User: The target is a SAM-dependent methyltransferase from Erysipelothrix sp.

Target sequence: MALSLRLESIISLIKPANLLVDIGTDHGLLLIECVNQNIISYGIGIDNKKGPLAIAQRNINNANLDDRISLLLSEGATSLTTKADTWVIAGLGGETILEIIEQSLDKAQALKQLVLAPHSKIDLVRKQLALLGFTIEEELLVEDDKFYIILSVHYDGLSKELSLRDQLLGKLPKDATYYKYIIDLINKLSDIIEKQSIPNKYYQEVLEIFNQEFYSNQQDQKGLEN

Starting binder: MSKEMEEILKAAEELYKKYGNELSKKILKRLEESKNDEKKFKKVAAEILGEINGEAFLNKDYRKFMQIILKNVKGLKPFKKDGKLKFKYEE

Folding the sequences together gives this model.
């Protein structure tokens, strides 16, 4: 089965584990692939809706993995009683991911690895994880139909306040894709600024942060006031 | 010529058509002169990225042109020279 680049990239960050829990499982595909690649021994797929779980169950049956992968109807990890090595939470908004973690914080703190792929509010996710005592060990930036960020995270109890730059850009590798992403961020921010009737000092600060990543910090940066 | 190279050339033509200035003309000329050698074309495209990044901050059409190069040329490696972001092409 051909995997999306996003799914392949999520799997690439998953460390070998005995039990992986996929919260918000989409048809069970991540779990099936992780078992088939011998990355994990067992999986639990969680969703709060019966429809997605019914599709996942059929896919698990068709893969002959009923003895390795089980499903749980739950709001996040609130009904999870099994101690896992790893959680994956992907395809959800950043605020929802943070709610799932905070509602089951003691379980999240016990994990060896937490792999997150929020589709929004990445700055809030980084900020709150650091405040909660989680450390982001690795980040991937992937371009498919849009830009996706994937975080590999663990708990160490060392609460931190991240700078605004680290909230916005984190530890993303500074390759060619990174600079494509920075240009995309500048374009979106510039569109927002153009539509505002009153200047916003926060947006100007963010734009300067992006400028320092992409353009020279030399004095020949003319026209910045626009 | 590859589809990727054609997209870059089309974008350079559109920049020159819109602005008609020395920069847009030079960009188009350099890319056109290298179009029969894919490796040379990609090296030229990488050099152009570094030369126009200041313009990309000021002008969204040049930002879009940079995105087109970054999309269509694999093997681009960013580096800093004299505090300025540059790119090189490596196979």
């Amino acid at each position: 089965m051909a995997l999306s680049l996003r799914l392949e990239s999520i799997i690439s960050l998953i460390k070998p584990a005995n039990l992986l829990v996929d919260i918000g499982t989409d048809h069970g595909l991540l779990l099936i692939e992780c078992v088939n690649q011998n990355i994990i021994s067992y999986g639990i797929g969680i969703d709060n809706k019966k429809g997605p779980l019914a599709i996942a169950q059929r896919n698990i049956n068709n893969a002959n993995l009923d003895d390795r992968i089980s499903l749980l109807l739950s709001e996040g990890a609130t009904s999870l009683t099994t101690k896992a090595d790893t959680w994956v939470i992907a395809g959800l908004g950043g605020e929802t991911i943070l709610e799932i973690i905070e509602q089951s914080l003691d379980k999240a703190q016990a994990l060896k690895q937490l792999v997150l792929a929020p589709h929004s509010k990445i700055d809030l996710v980084r900020k709150q994880l650091a405040l909660l005592g989680f450390t982001i060990e690795e980040e991937l930036l992937v371009e498919d139909d849009k830009f996706y960020i994937i975080l590999s995270v663990h708990y160490d109890g060392l609460s931190k306040e991240l700078s605004l730059r680290d909230q916005l850009l984190g530890k993303l590798p500074k390759d060619a894709t990174y600079y494509k992403y920075i240009i995309d961020l500048i374009n979106k921010l510039s569109d927002i600024i153009e539509k505002q009737s009153i200047p916003n000092k926060y947006y100007q600060e963010v734009l300067e942060i992006f400028n320092q990543e992409f353009y020279s910090n030399q004095q020949d940066q003319k026209g910045l006031e626009n | 010529m590859s589809k990727e190279m054609e997209e870059i050339l089309k974008a350079a033509e559109e920049l020159y058509k819109k602005y008609g200035n020395e920069l847009s003309k030079k960009i188009l000329k350099r890319l056109e002169e290298s179009k029969n050698d894919e490796k040379k074309f990609k090296k030229v495209a990488a050099e152009i990225l570094g030369e126009i990044n200041g313009e990309a901050f000021l002008n969204k059409d040049y930002r879009k042109f940079m995105q087109i190069i970054l999309k269509n040329v694999k093997g681009l490696k960013p580096f800093k020279k004299d505090g300025k972001l540059k790119f090189k092409y490596e196979e």

Model: All structures and outcomes here are computed predictions, with nothing measured in a lab.

User: Relative to the starting design, is Q67E predicted to be a tighter or a looser binder?

Model: Much looser, by prediction. Gln67, in the binder's fifth helix, rests against the target's Ile183 and hydrogen-bonds to its Asn187. With glutamate, the binder has no reliable placement. The shape is similar, so the likely trouble is the added negative charge or the loss of the amide's hydrogen-bond donor.

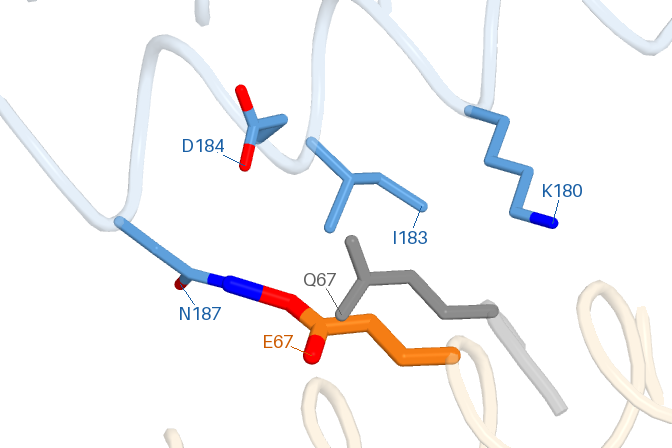
Q67E, with the old side chain in gray, the new one in orange and target residues Lys180, Ile183, Asp184 and Asn187 in blue. Here and below, any dashes link polar atoms that lie close in one sampled model; the discussion ignores those that don't recur across predictions.

User: Does N53W+F57Y+R63H bring about stronger predicted binding than that of the running best, still the starting design?

Model: No, predicted binding weakens sharply. The binder's loop residue Asn53 touches the target's Phe214 and Tyr215. Binder Phe57, in the fourth helix, meets Asn211 and Tyr215, while Arg63, in the fifth, lies along Ile183 and Ile186 and hydrogen-bonds to Asn187. The variant has no dependable pose, and the blame cannot be divided among the swaps.

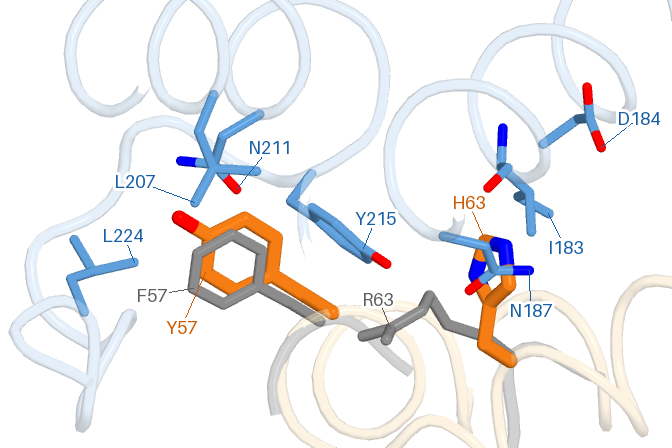
F57Y and R63H laid onto the earlier pose, near target Ile183, Asn187, Asn211 and Tyr215.

User: If we swap in L85F, is the binder expected to hold onto the target any differently?

Model: Yes, it is expected to lose much of its hold. Leu85, on the binder's second strand, nestles against the target's Tyr179 and Phe214. Phenylalanine might seem a natural partner for those rings, but no convincing complex emerges. A larger, flatter side chain may simply not fit there.

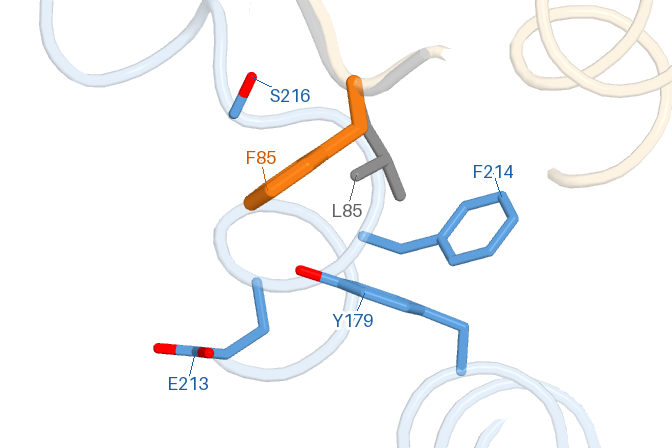
L85F beside target Tyr179, Glu213, Phe214 and Ser216.

User: Up, down or flat: predicted binding after S24T+Q67S+L85F?

Model: Far down in the prediction, with the pose uncertain. Ser24, in the binder's second helix, has no lasting target contact. Serine at 67 is probably too short to reach the target's Ile183 and Asn187 as glutamine does. However, L85F alone already causes a large drop, so the other swaps cannot be judged.

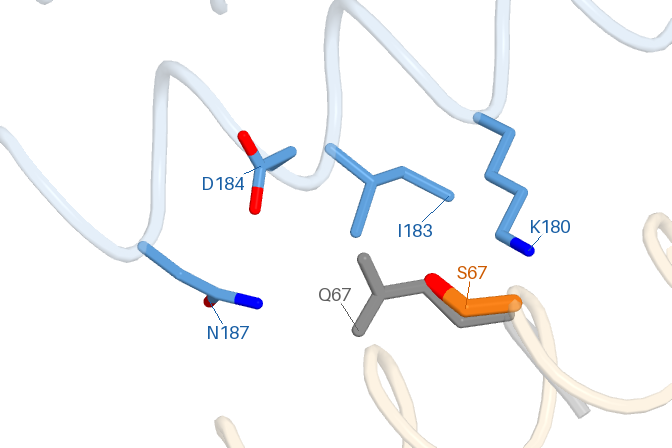
Q67S near target Lys180, Ile183, Asp184 and Asn187.

User: How does L70E+L85M+F87L change predicted binding?

Model: It severely erodes predicted binding. Leu70, in the binder's fifth helix, leans on the target's Lys180, while the strand residues Leu85 and Phe87 both contact its Tyr179. Glutamate could in principle pair with that lysine, yet the variant finds no settled position. Disturbing several hydrophobic contacts at once may be the cause.

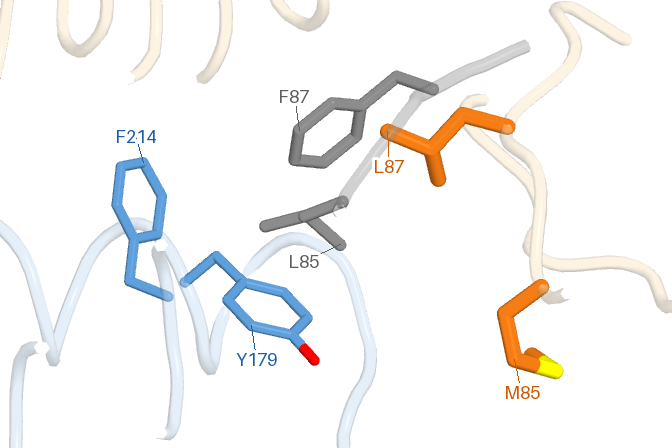
L85M and F87L laid onto the earlier pose, beside target Tyr179 and Phe214.

User: Is K60E+L76M+D82E a tighter or a looser binder than the running best, as modelled?

Model: Far looser as modelled, without a trustworthy pose. The binder's Lys60, in the fifth helix, only grazes the target's Glu194, and its Leu76, on the first strand, just brushes Ala176. Its loop residue Asp82 has no regular partner. Repulsion between Glu60 and Glu194 is plausible, but such sparse contacts don't establish a cause.

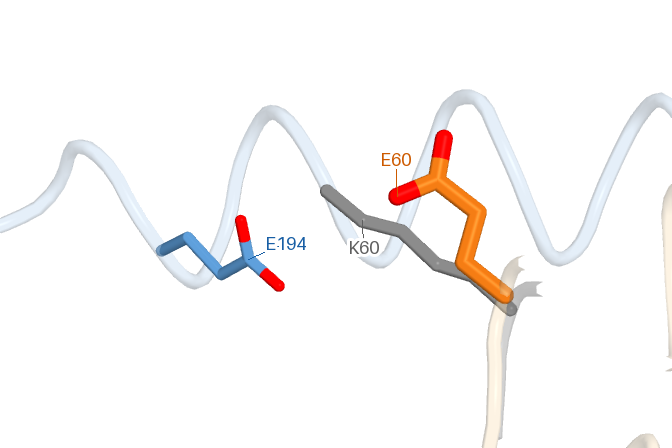
K60E laid onto the earlier pose, near target Glu194.

User: Does G54Y+L58I+G75N bring about stronger predicted binding?

Model: Yes, stronger binding is predicted, and this design becomes the running best. Gly54, in the binder's fourth helix, scarcely reaches the target's Tyr215, whereas Tyr54 lies against its Gln218 and Lys222. The pose shifts, and binder Asn53 leaves Phe214. Binder positions 58 and 75 make no consistent contact before or after. The surface added by tyrosine is a tempting explanation, though no design tests that swap alone.

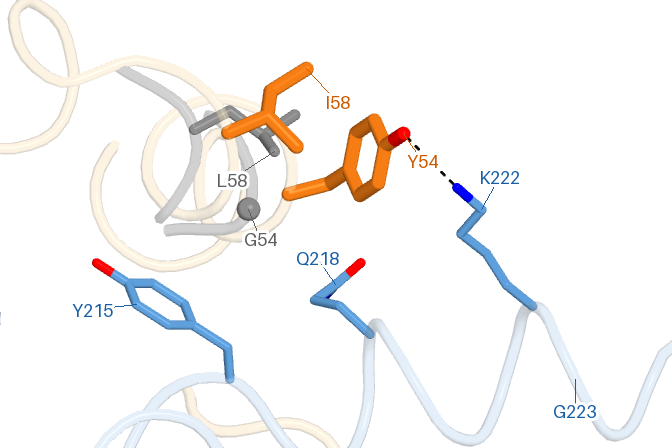
G54Y and L58I with target Tyr215, Gln218, Lys222 and Gly223.

User: With K80E added to that design, is the hold expected to change?

Model: Not really; it is expected to stay about the same. Position 80 is on the binder's first strand, and neither lysine nor glutamate engages the target consistently, which probably explains why reversing the charge matters so little. The running best keeps Lys80.

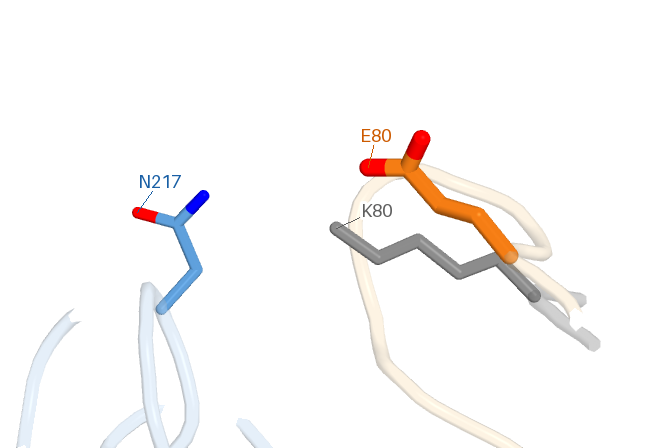
K80E near target Asn217.

User: Is predicted binding up, down or flat after K60R?

Model: Essentially flat, by prediction. In the running best, binder Lys60 forms a salt bridge with the target's Asp191. Arginine keeps it and adds another to Glu194. Exposed charge pairs compete with water and often contribute little, which may be the case here. Lys60 stays.

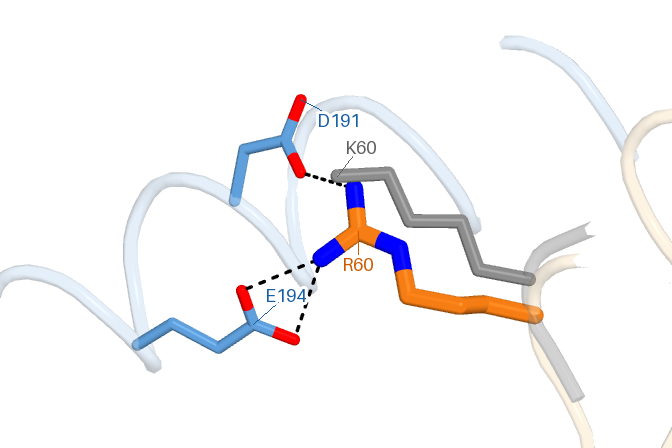
K60R with target Asp191 and Glu194.

User: What does N53P do to predicted binding?

Model: It boosts predicted binding, giving a new running best. The binder's Asn53 sits against the target's Tyr215 and Gln218, while Pro53 only skims Tyr215. The new contacts come from nearby binder residues as the pose shifts: Ile52 makes a backbone hydrogen bond to Tyr215, Tyr54 settles against that same residue, and Phe57 reaches Ile186. Proline restricts the backbone, so it may hold this loop in a shape that presents its neighbors well.

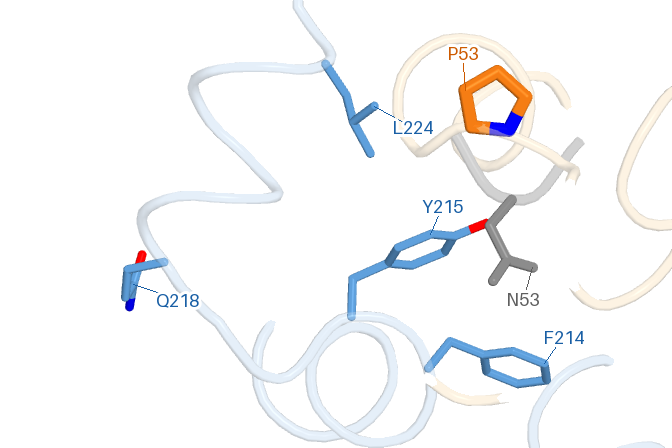
N53P with target Phe214, Tyr215, Gln218 and Leu224.

User: On this running best, is L85F predicted to bind tighter or looser?

Model: Much looser, the prediction says. This time binder Phe85 does contact the target's Tyr179 and Phe214, as leucine does, and binder Gly83 even gains a backbone hydrogen bond to Ser216. Those contacts don't explain the drop, but a second loss with this swap suggests that leucine's size and shape suit the site better.

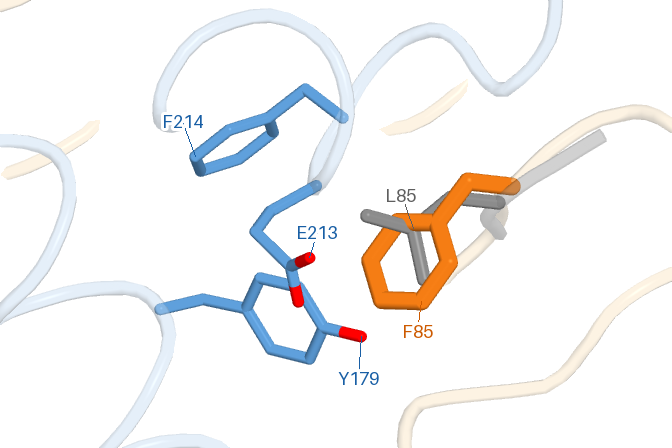
L85F beside target Tyr179, Glu213 and Phe214.

User: Does P53A give stronger computed binding than the running best?

Model: No, computed binding weakens. Binder Ala53 makes fuller contact with the target's Tyr215 than proline does, and binder Pro78 picks up Ala176. But the pose moves, Ile52 loses its backbone hydrogen bond to Tyr215, and Phe57 comes off Phe214. This supports the inference that Pro53 helps by shaping the loop, so it stays.

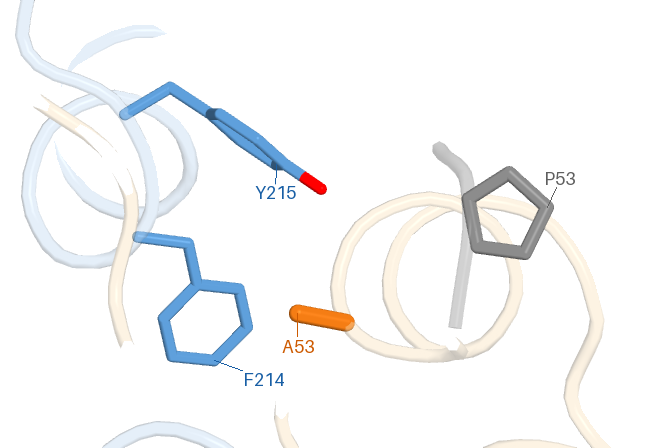
P53A near target Phe214 and Tyr215, with the old binder laid onto the new pose.

User: If we swap in L70A, does the modelled hold change?

Model: Yes, the modelled hold is far weaker. Binder Ala70 still touches the target's Lys180, so the partner is unchanged. A methyl group, though, covers much less of lysine's hydrocarbon stem than leucine can, and the lost hydrophobic bulk is the likely cost.

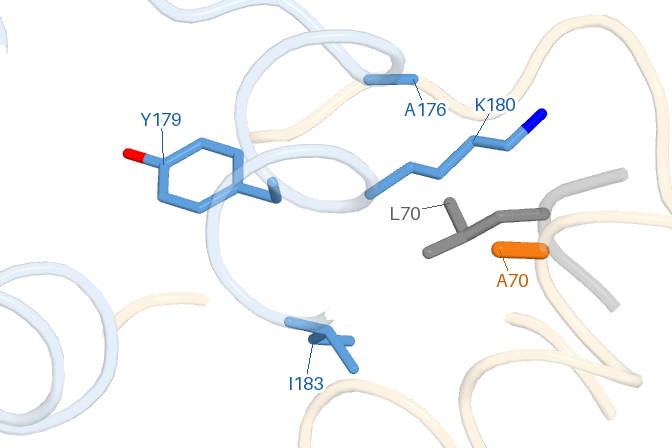
L70A among target Ala176, Tyr179, Lys180 and Ile183.

User: And F57L+R63Y+L70Q: up, down or flat in the prediction?

Model: Steeply down in the prediction. In the running best, binder Phe57 contacts the target's Ile186, Phe214 and Tyr215, Arg63 hydrogen-bonds to Asn187, and Leu70 covers Lys180. The swaps remove a ring, a positive charge and a nonpolar tip, and no clear binding arrangement remains. Any of them could be responsible.

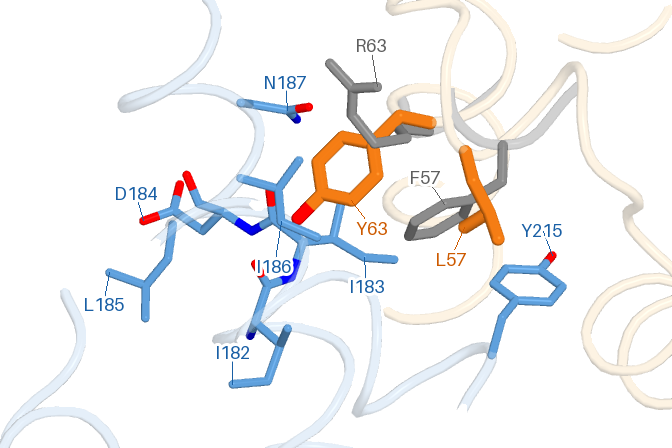
R63Y and F57L laid onto the earlier pose, near target Ile183, Ile186, Asn187 and Tyr215.

User: What does L70P do to predicted binding?

Model: It erodes predicted binding heavily, leaving the binder's placement in doubt. Like alanine, proline lacks leucine's reach toward the target's Lys180. It also has no backbone NH for helical hydrogen bonding, so it may distort the binder's fifth helix, which carries Arg63, Met66 and Gln67.

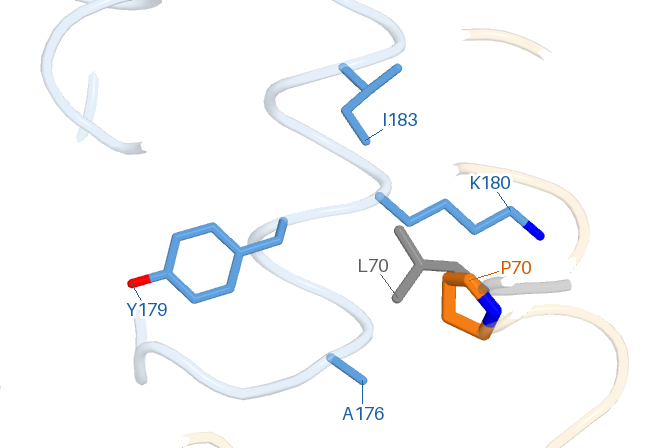
L70P among target Ala176, Tyr179, Lys180 and Ile183.

User: Relative to the running best, is F57H expected to be tighter or looser?

Model: It is expected to be far looser. Binder His57 keeps the target's Tyr215 and meets Asn211, but gives up Ile186 and Phe214. The pose shifts: binder Pro53 gains Gln221, while Ile52 loses its backbone hydrogen bond to Tyr215 and Tyr54 slips off that residue too. The smaller, more polar ring seems a poor match for this hydrophobic patch.

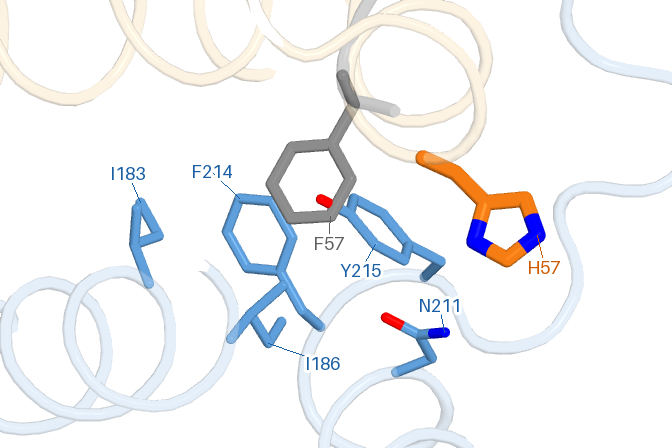
F57H with target Ile183, Ile186, Asn211, Phe214 and Tyr215.

User: Does R63Y by itself strengthen predicted binding?

Model: No, predicted binding falls greatly, and no credible pose is found. Binder Arg63 lays its flexible stem across the target's Ile183 and Ile186 and hydrogen-bonds to Asn187. A rigid tyrosine ring probably cannot do both. This swap is damaging even without the accompanying F57L and L70Q.

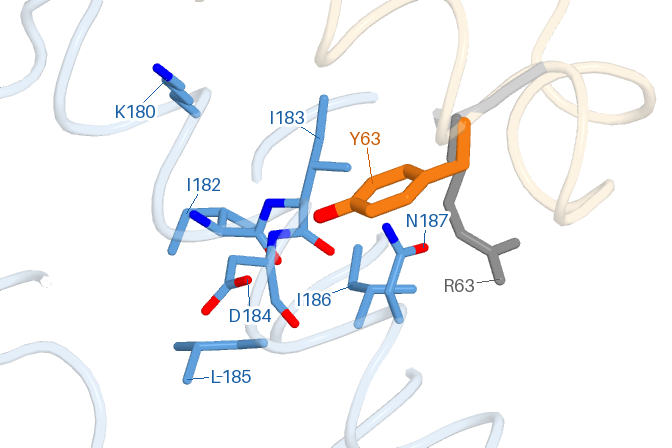
R63Y laid onto the earlier pose, near target Ile183, Asp184, Ile186 and Asn187.

User: If we swap in R63K, is the binder predicted to hold on any differently?

Model: Yes, it is predicted to lose a great deal of hold. Binder Lys63 preserves the positive charge and the contacts with the target's Ile183 and Ile186, but the hydrogen bond to Asn187 disappears, as does the one from binder Gln67. Charge and a long stem thus seem insufficient. Arginine's guanidinium group may organize this small polar network.

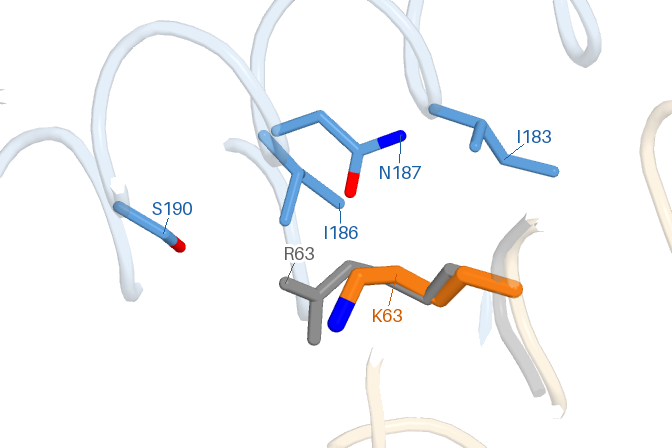
R63K with target Ile183, Ile186, Asn187 and Ser190.

User: Which design is best overall, and what does this target want?

Model: The best carries N53P+G54Y+L58I+G75N. It is predicted to bind far better than the start, with a confidently modelled interface.

Final binder: MSKEMEEILKAAEELYKKYGNELSKKILKRLEESKNDEKKFKKVAAEILGEIPYEAFINKDYRKFMQIILKNVKNLKPFKKDGKLKFKYEE

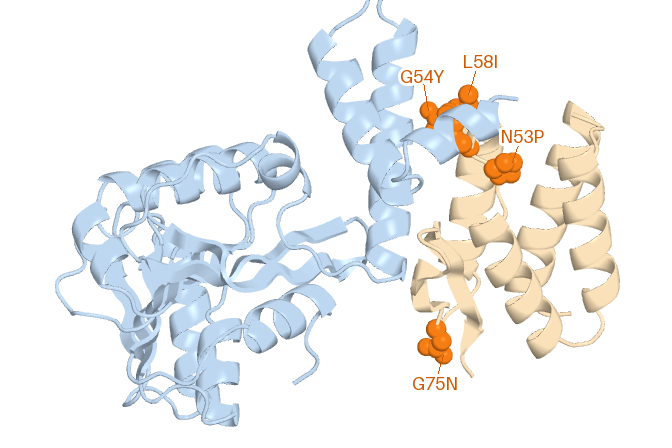
The final complex, with the target in pale blue, the binder in pale orange and the side chains that differ from the start as orange spheres.

The predictions favor well-fitted hydrophobic side chains over the target's Tyr179, Lys180, Ile183, Ile186, Phe214 and Tyr215. On the binder, that means phenylalanine at 57 and leucine at 70 and 85. Its Met66, Pro78 and Phe87 also line this surface, though none is tested alone. At the target's Asn187, they favor hydrogen bonds from binder Arg63 and Gln67, both of which also lie against Ile183.

Near the target's Tyr215, they favor proline at binder position 53, apparently to position Ile52's backbone and the neighboring rings. Binder Tyr54 extends the interface to Gln221 and Leu224, although its benefit is not separated from those of Ile58 and Asn75.

The predictions argue against histidine at binder position 57, lysine or tyrosine at 63, glutamate at 67, alanine or proline at 70, phenylalanine at 85, and trading Pro53 for alanine. Reversing the charge at 80 or adding a salt bridge from 60 brings no clear computed gain.